# Fitting a minibinder to an Ensifer response regulator

The surface this binder covers, on a response regulator from Ensifer, is a helix mixing hydrophobic and acidic side chains, bordered by an acidic loop and a stretch containing two prolines.

Target sequence: MFVTEGRSVLVLEDEPIIALDLEELLAEAGFEIVQVFSACADAAAWLEANTPQLGILDPRVRDGFCTSIAQTLLERSVPFIVYSGQAPAPDDETSSVFSKGIFLTKPCRPDILLNAIATETLRTG

Starting binder, 94 residues: SNINARVQLGLSEEDADRLQENMVKLLFKYLDKVDKINTEGDLKRIIDESAEELRKLIDEFVSNPKLAREFLQVHATVFGHRFTRRFRRLMAAQ

Computed backbone of the complex, before any changes:
Amino acid sequence: MFVTEGRSVLVLEDEPIIALDLEELLAEAGFEIVQVFSACADAAAWLEANTPQLGILDPRVRDGFCTSIAQTLLERSVPFIVYSGQAPAPDDETSSVFSKGIFLTKPCRPDILLNAIATETLRTG
Amino acid sequence: SNINARVQLGLSEEDADRLQENMVKLLFKYLDKVDKINTEGDLKRIIDESAEELRKLIDEFVSNPKLAREFLQVHATVFGHRFTRRFRRLMAAQ
């Protein structure tokens, strides 16, 4: 699958304040294309034609758990950060998909978040 | 518009939209104030003032004290991070 040539990030976040903060941090980290979705369905539609270099996923947004988004990123070998106010239940099958990403509890210090972003993009590079 | 507050706080779609819109207005109100200060003490005062206004705003919508406090903690921290980065950029440009 071919997508934009610049460094791109899929962000799944339905809190506007947090989404605005992430956009600014990602731009500072050199990501030219930041695609923010507040619903799983919109992210899924975008993924039909696009593949990001990194995902930053709140596992639960407006339309529920976004397990399918995490699964799609895994299948395409796209790294992702799970950026959540709380973890899913440990024995939930949806938890196992999200455990393949790096977990960070929001709110996260900007330096920790930027370091996770850099580490994940270097790991795939 | 998106309704994250409905998912976390049990708010109607309309109430969640209103809360989120007012929180964004509050963020930019205080960002404008950060542009006008030049000391760490003033930055700390802005962070504290914005957190208190944010608490009052959230309390207008959320009756469950535990959920209101958890929601406040996340957003006040993000406010503080955003104001601190803005302040540091302005000081570095002087």
């Amino acid at each position: 699958m071919f997508v934009t040539e610049g460094r791109s990030v899929l962000v799944l976040e339905d809190e506007p304040i947090i989404a605005l903060d992430l956009e600014e941090l990602l731009a500072e980290a050199g990501f030219e294309i930041v695609q923010v979705f507040s619903a799983c369905a919109d992210a899924a539609a975008w993924l039909e034609a696009n593949t990001p270099q990194l995902g930053i996923l709140d596992p639960r947004v407006r339309d529920g758990f976004c397990t399918s988004i995490a699964q799609t990123l895994l299948e395409r070998s796209v790294p992702f950060i799970v950026y959540s106010g709380q973890a899913p239940a440990p024995d939930d099958e949806t938890s196992s998909v999200f455990s393949k990403g790096i977990f960070l509890t929001k709110p996260c210090r900007p330096d920790i978040l930027l370091n996770a972003i850099a580490t994940e993009t270097l790991r795939t590079g | 518009s998106n309704i994250n507050a409905r998912v976390q706080l049990g708010l109607s779609e309309e109430d969640a939209d209103r809360l989120q819109e007012n929180m964004v207005k509050l963020l930019f109100k205080y960002l404008d104030k950060v542009d006008k200060i030049n000391t760490e003490g003033d930055l700390k005062r802005i962070i504290d003032e914005s957190a208190e206004e944010l608490r009052k705003l959230i309390d207008e919508f959320v009756s469950n004290p535990k959920l209101a406090r958890e929601f406040l903690q996340v957003h006040a921290t993000v406010f503080g991070h955003r104001f601190t980065r803005r302040f540091r950029r302005l000081m570095a440009a002087q």

Initially, binder helices 2 and 4 surround target Ile17, while arginines on helix 4 pair with target Asp21, Glu24 and Glu28. All structures and binding effects here are computed predictions, not measurements. Each step modifies the incumbent, the best design so far.

## Step 1: N4K/R85K

Say we engineer N4K/R85K into the binder: gain, loss, or no real change? A large predicted loss. Binder Arg85 starts with salt bridges to target Asp21 and Glu24, while binder Asn4 only grazes the acidic loop. The variant cannot be placed reliably, so its contacts are unknown.

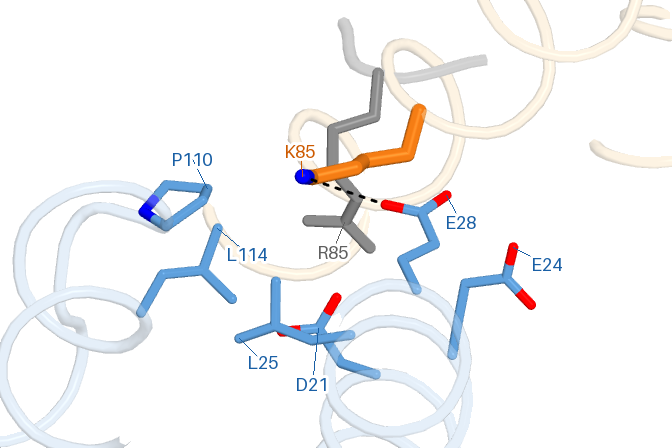
R85K near target Asp21, Glu24 and Leu25, with the old side chain gray, the new one orange and target residues blue. The close-ups each come from a single predicted structure, whose polar contacts are dashed; only those that persist from model to model count as bonds in the text.

## Step 2: V7L/L27V

What does V7L/L27V do to target engagement? It is predicted to weaken greatly. Binder position 27 still meets target Ile17, though the shorter valine may cover it less well. Position 7 loses a faint contact, and binder Arg82 stops resting against target Glu24.

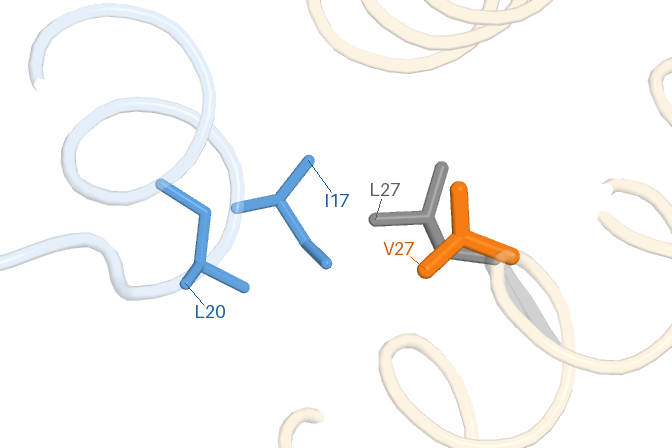
L27V beside target Ile17 and Leu20.

## Step 3: V24I/R85K

How would binding shift with V24I/R85K? It is expected to weaken sharply. Binder Val24 originally touches target Ile17, but the variant has no dependable pose. Two such results share R85K, hinting that lysine's charge cannot replace arginine's broad hydrogen-bonding group, although neither isolates it.

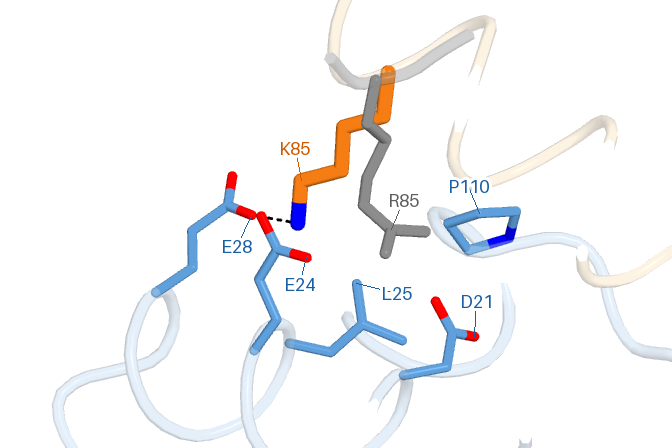
R85K near target Asp21, Glu24 and Glu28.

## Step 4: H81Y/R89S

Say we introduce H81Y/R89S: gain, loss, or neither? No real change is predicted, and the incumbent stays. Tyrosine extends binder position 81 from target Pro110 to Cys108 and Arg109, while serine gives up the salt bridge to target Glu28. The effects may cancel.

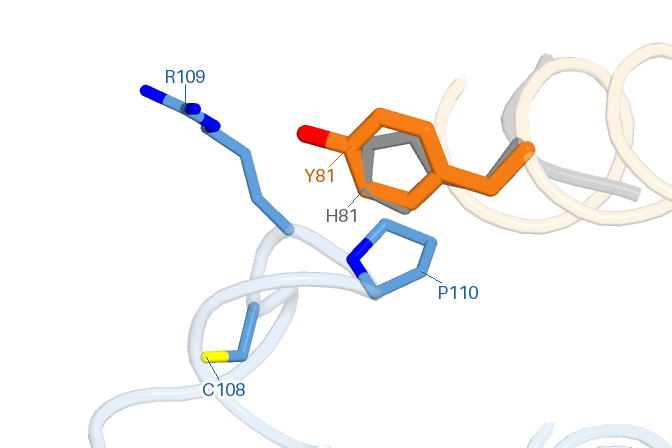
H81Y beside target Cys108, Arg109 and Pro110.

## Step 5: Q8F/V78K

What follows for engagement from Q8F/V78K? Predicted binding is much weaker, with no trustworthy pose. Binder Gln8 has no stable contact to lose, but Val78 sits against target Ile17 and Asp21, where a long, charged lysine may fit poorly.

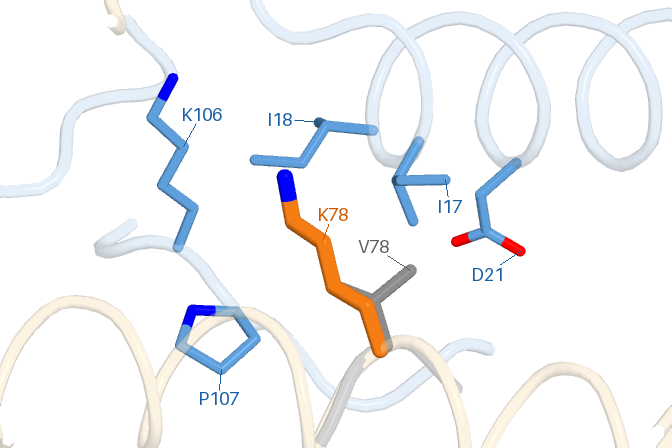
V78K, overlaid on the earlier pose, near target Ile17, Asp21 and Pro107.

## Step 6: L67A/H81W

How would binding respond to L67A/H81W? It is predicted to strengthen, making this the incumbent. Where histidine meets only target Pro110, tryptophan spans Pro107 through Pro110, and binder Glu13 gains a salt bridge to target Arg62. The broad ring plausibly suits these prolines, though L67A, away from the interface, could contribute.

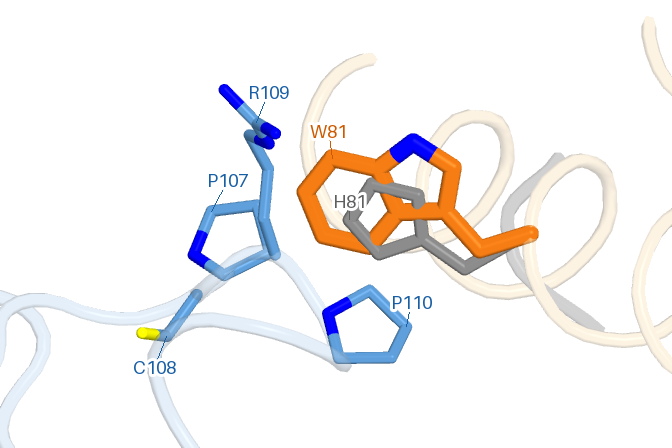
H81W beside target Pro107, Cys108, Arg109 and Pro110.

## Step 7: F71L/R85Y

Suppose we make F71L/R85Y: gain, loss, or no change? A large computed loss. Tyrosine keeps contact with target Leu25 and Pro110 but cannot form arginine's salt bridges to Asp21 and Glu24. Binder position 71 also lets go of target Glu15.

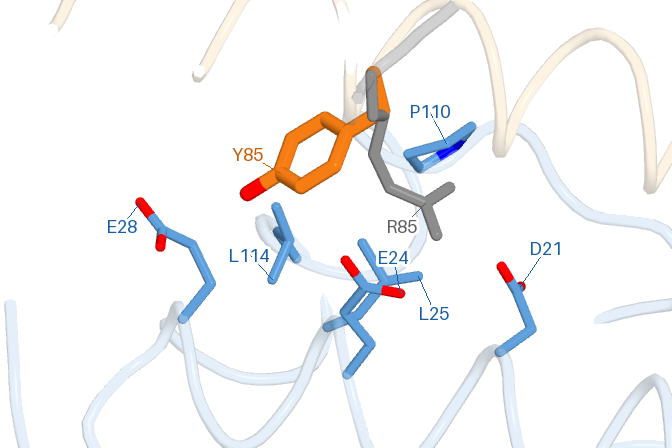
R85Y among target Asp21, Glu24, Leu25 and Pro110.

## Step 8: I3L/F28I/V78A

What is the consequence of I3L/F28I/V78A? Modelled engagement is far weaker. Binder position 3 trades target Ile18 for Gly85, position 28 loses its light touch on target Leu20, and Ala78 no longer packs against target Asp21. Thinner packing may explain the drop.

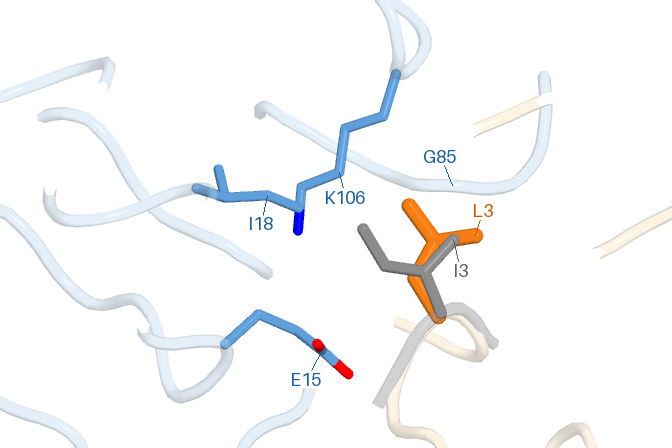
I3L near target Ile18, Gly85 and Lys106.

## Step 9: I3F/N4R

How would binding shift with I3F/N4R? Very little change is expected, so the incumbent stands. Binder Phe3 leaves target Ile18 and Lys106 for Arg60 and Val61. Binder Arg4 exchanges a hydrogen bond to target Asp14 for salt bridges to Glu15 and Asp58, perhaps offset by repulsion from target Lys106.

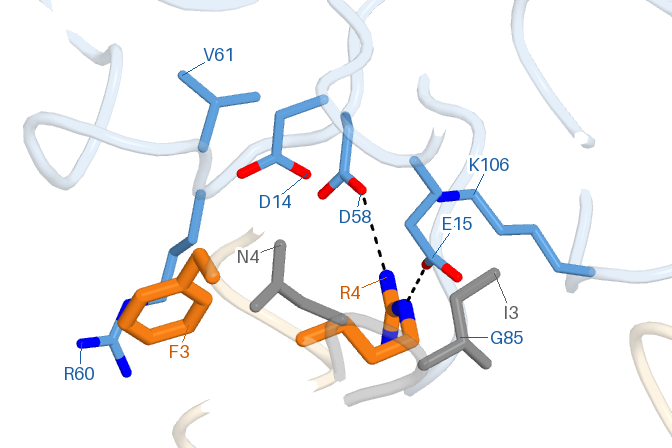
I3F/N4R near target Glu15, Asp58 and Arg60, with the old binder overlaid on the new pose.

## Step 10: N4H/R85L

Say we try N4H/R85L: gain, loss, or neither? A predicted loss. Binder position 4 forfeits its hydrogen bond to target Asp14, and Leu85 merely brushes target Leu25. Losing the salt bridges to target Asp21 and Glu24 is again a plausible cost.

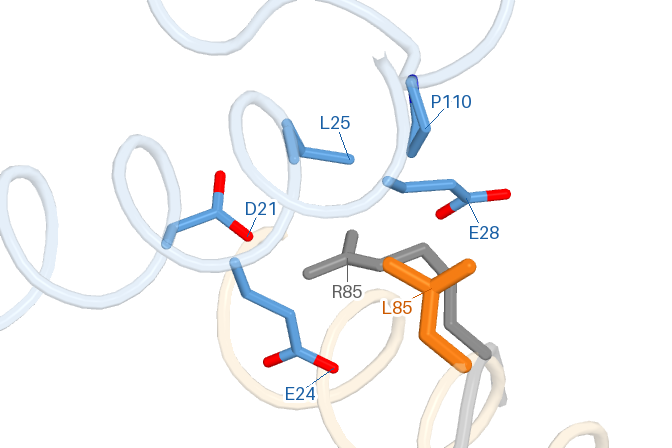
R85L near target Asp21, Glu24 and Leu25.

## Step 11: I3V/H75W

What does I3V/H75W mean for engagement? A steep computed decline. Both binder positions keep their partners, and Trp75 adds target Ile18 to Ile17. Its bulk may disturb the fit, since contacts with target Glu15, Leu20 and Arg62 disappear elsewhere.

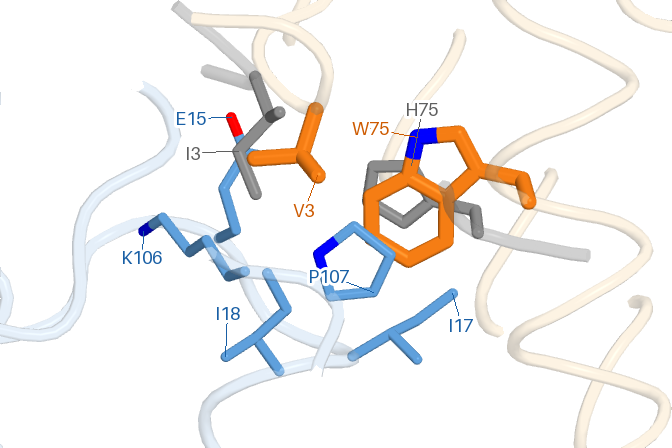
I3V/H75W around target Ile17, Ile18 and Lys106.

## Step 12: N2D/A5Y/V74F

Would binding move with N2D/A5Y/V74F? It is predicted to stay about the same, and the incumbent remains. Binder Phe74 reaches beyond target Pro107 to Ile18 and Lys106, and binder Tyr5 retains a hydrogen bond to target Glu15. Looser contact between binder position 2 and target Gln86, plus losses elsewhere, may balance the extra packing.

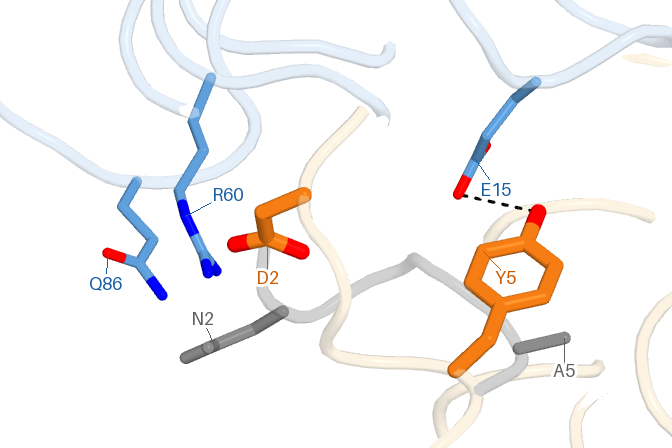
N2D/A5Y near target Glu15, Arg60 and Gln86, with the old binder overlaid on the new pose.

## Step 13: M23L/V24F/V74I

Suppose we build M23L/V24F/V74I: gain, loss, or no change? A large modelled loss. Binder Leu23 drops target Ile17, binder Phe24 drops target Leu20, and binder Ile74 moves from target Pro107 to Ile18. All remain hydrophobic, suggesting that shape matters here too.

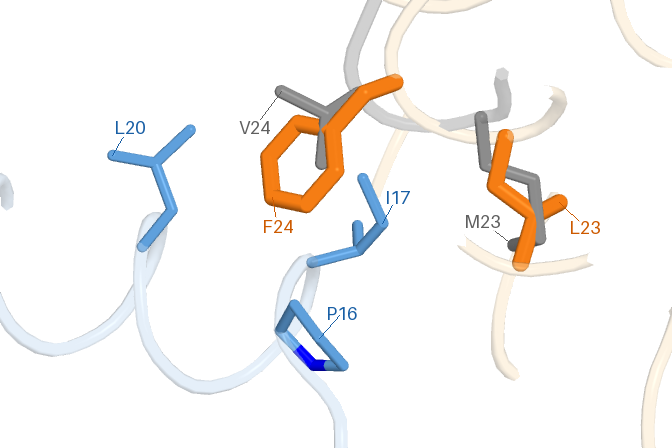
M23L/V24F beside target Pro16, Ile17 and Leu20.

## Step 14: I3Q/H75V

What happens to engagement with I3Q/H75V? It is expected to weaken. Binder Val75 keeps histidine's contact with target Ile17, but polar glutamine at binder position 3 abandons target Ile18 and Lys106, a possible source of the decline.

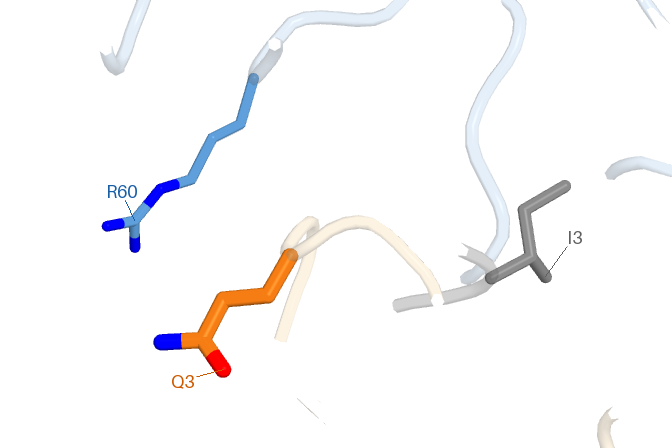
I3Q near target Arg60, with the old binder overlaid on the new pose.

## Step 15: N2S/N4S/R82M

How would binding shift with N2S/N4S/R82M? It is predicted to strengthen, and this becomes the incumbent. Binder Ser2 moves from target Gln86 to Asp14 and Glu15, while binder Ser4 hydrogen-bonds to target Glu15 instead of Asp14. Methionine trades a salt bridge with target Glu24 for packing against Leu20 and Asp21. Small polar groups by the loop, nonpolar contact on the helix, or both could be responsible.

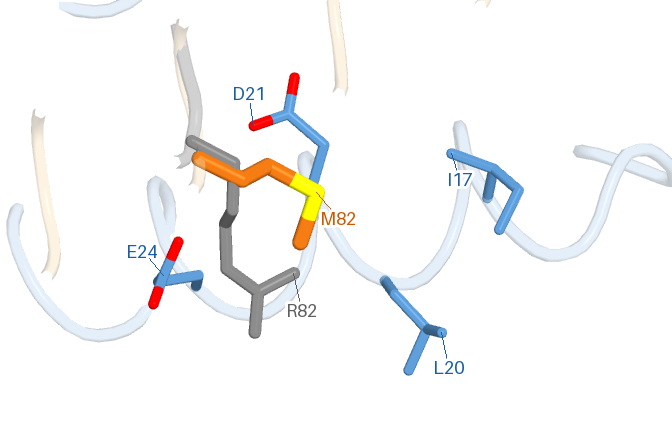
R82M near target Leu20, Asp21 and Glu24.

## Step 16: S1R/F28Y/M82G

Say we add S1R/F28Y/M82G: gain, loss, or neither? A large loss is expected. Glycine removes methionine's contacts with target Leu20 and Asp21 and may destabilize helix 4. Binder position 28 also loosens on target Leu20, while position 1 makes only glancing contacts before and after.

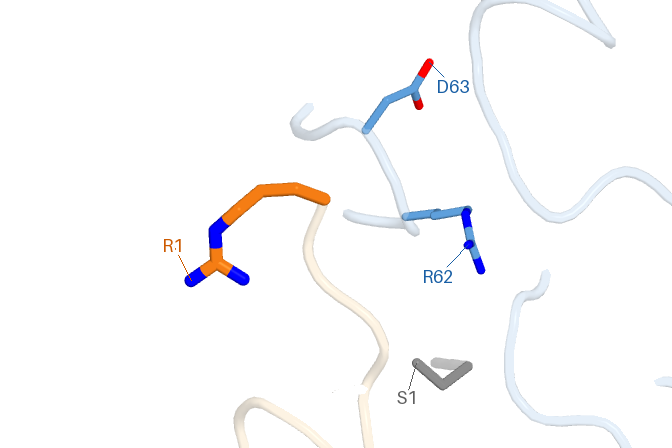
S1R near target Arg62 and Asp63, with the old binder overlaid on the new pose.

## Step 17: V78I/F83L

What does V78I/F83L do to engagement? Little change is predicted, so neither substitution is kept. Binder Ile78 holds target Asp21 while exchanging Ile17 for Ile18 and Pro107, apparently an even trade. Binder position 83 makes no lasting target contact either way.

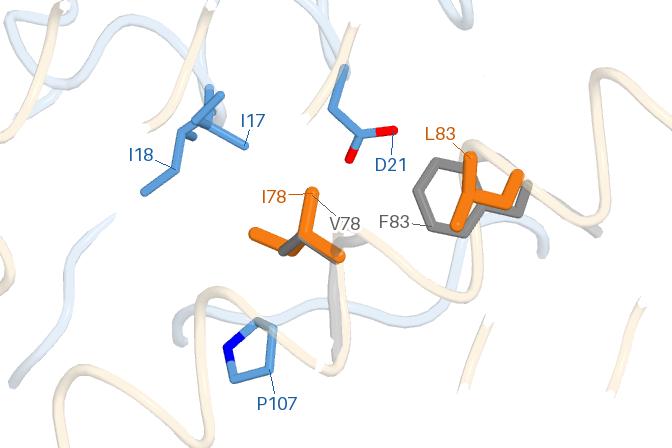
V78I/F83L with target Ile17, Ile18, Asp21 and Pro107.

## Step 18: S2I/L27E

How would binding respond to S2I/L27E? It is expected to weaken greatly. Binder Ile2 stays against target Asp14 and Glu15, though neighboring hydrogen bonds rearrange. Binder Glu27 still meets target Ile17, but now puts a charge against that hydrophobic side chain, plausibly at a cost.

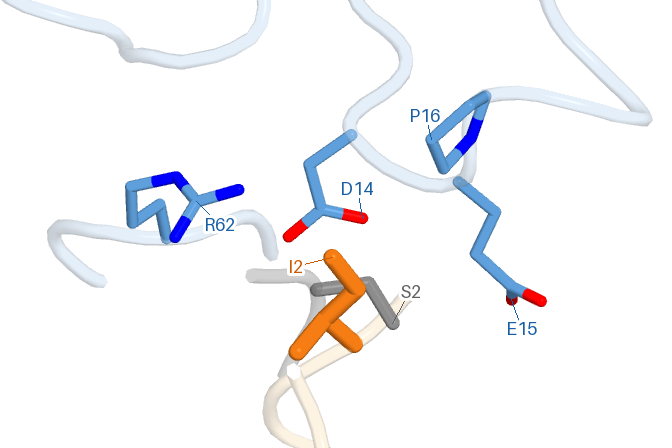
S2I beside target Asp14, Glu15 and Pro16.

## The resulting design

The best design carries N2S/N4S/L67A/H81W/R82M, from steps 6 and 15, and is predicted to bind far better than the start.

Final sequence: SSISARVQLGLSEEDADRLQENMVKLLFKYLDKVDKINTEGDLKRIIDESAEELRKLIDEFVSNPKAAREFLQVHATVFGWMFTRRFRRLMAAQ

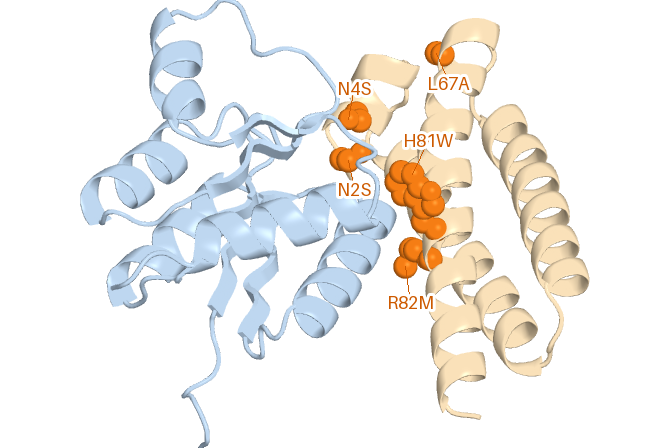
The final complex, with the target pale blue, the binder pale orange and substituted side chains as orange spheres.

## What this target wants

The predictions favor a close-fitting, mostly hydrophobic enclosure for target Ile17, built from binder Met23, Val24, Leu27, His75, Val78 and Phe79. Beside it, they favor tryptophan at binder position 81 across target Pro107 to Pro110, methionine at 82 against target Leu20, and arginine at 85 pairing with target Asp21 and Glu24. Small polar residues at binder positions 2 and 4 appear to suit the target's acidic loop.

Substitutions always come in groups here, so individual roles remain inferences. Still, the predictions argue against replacing binder Arg85, even with lysine, placing charges at binder positions 27 or 78, adding large rings at 24 or 75, and trimming the side chains at 27, 78 or 82 to valine, alanine or glycine, respectively.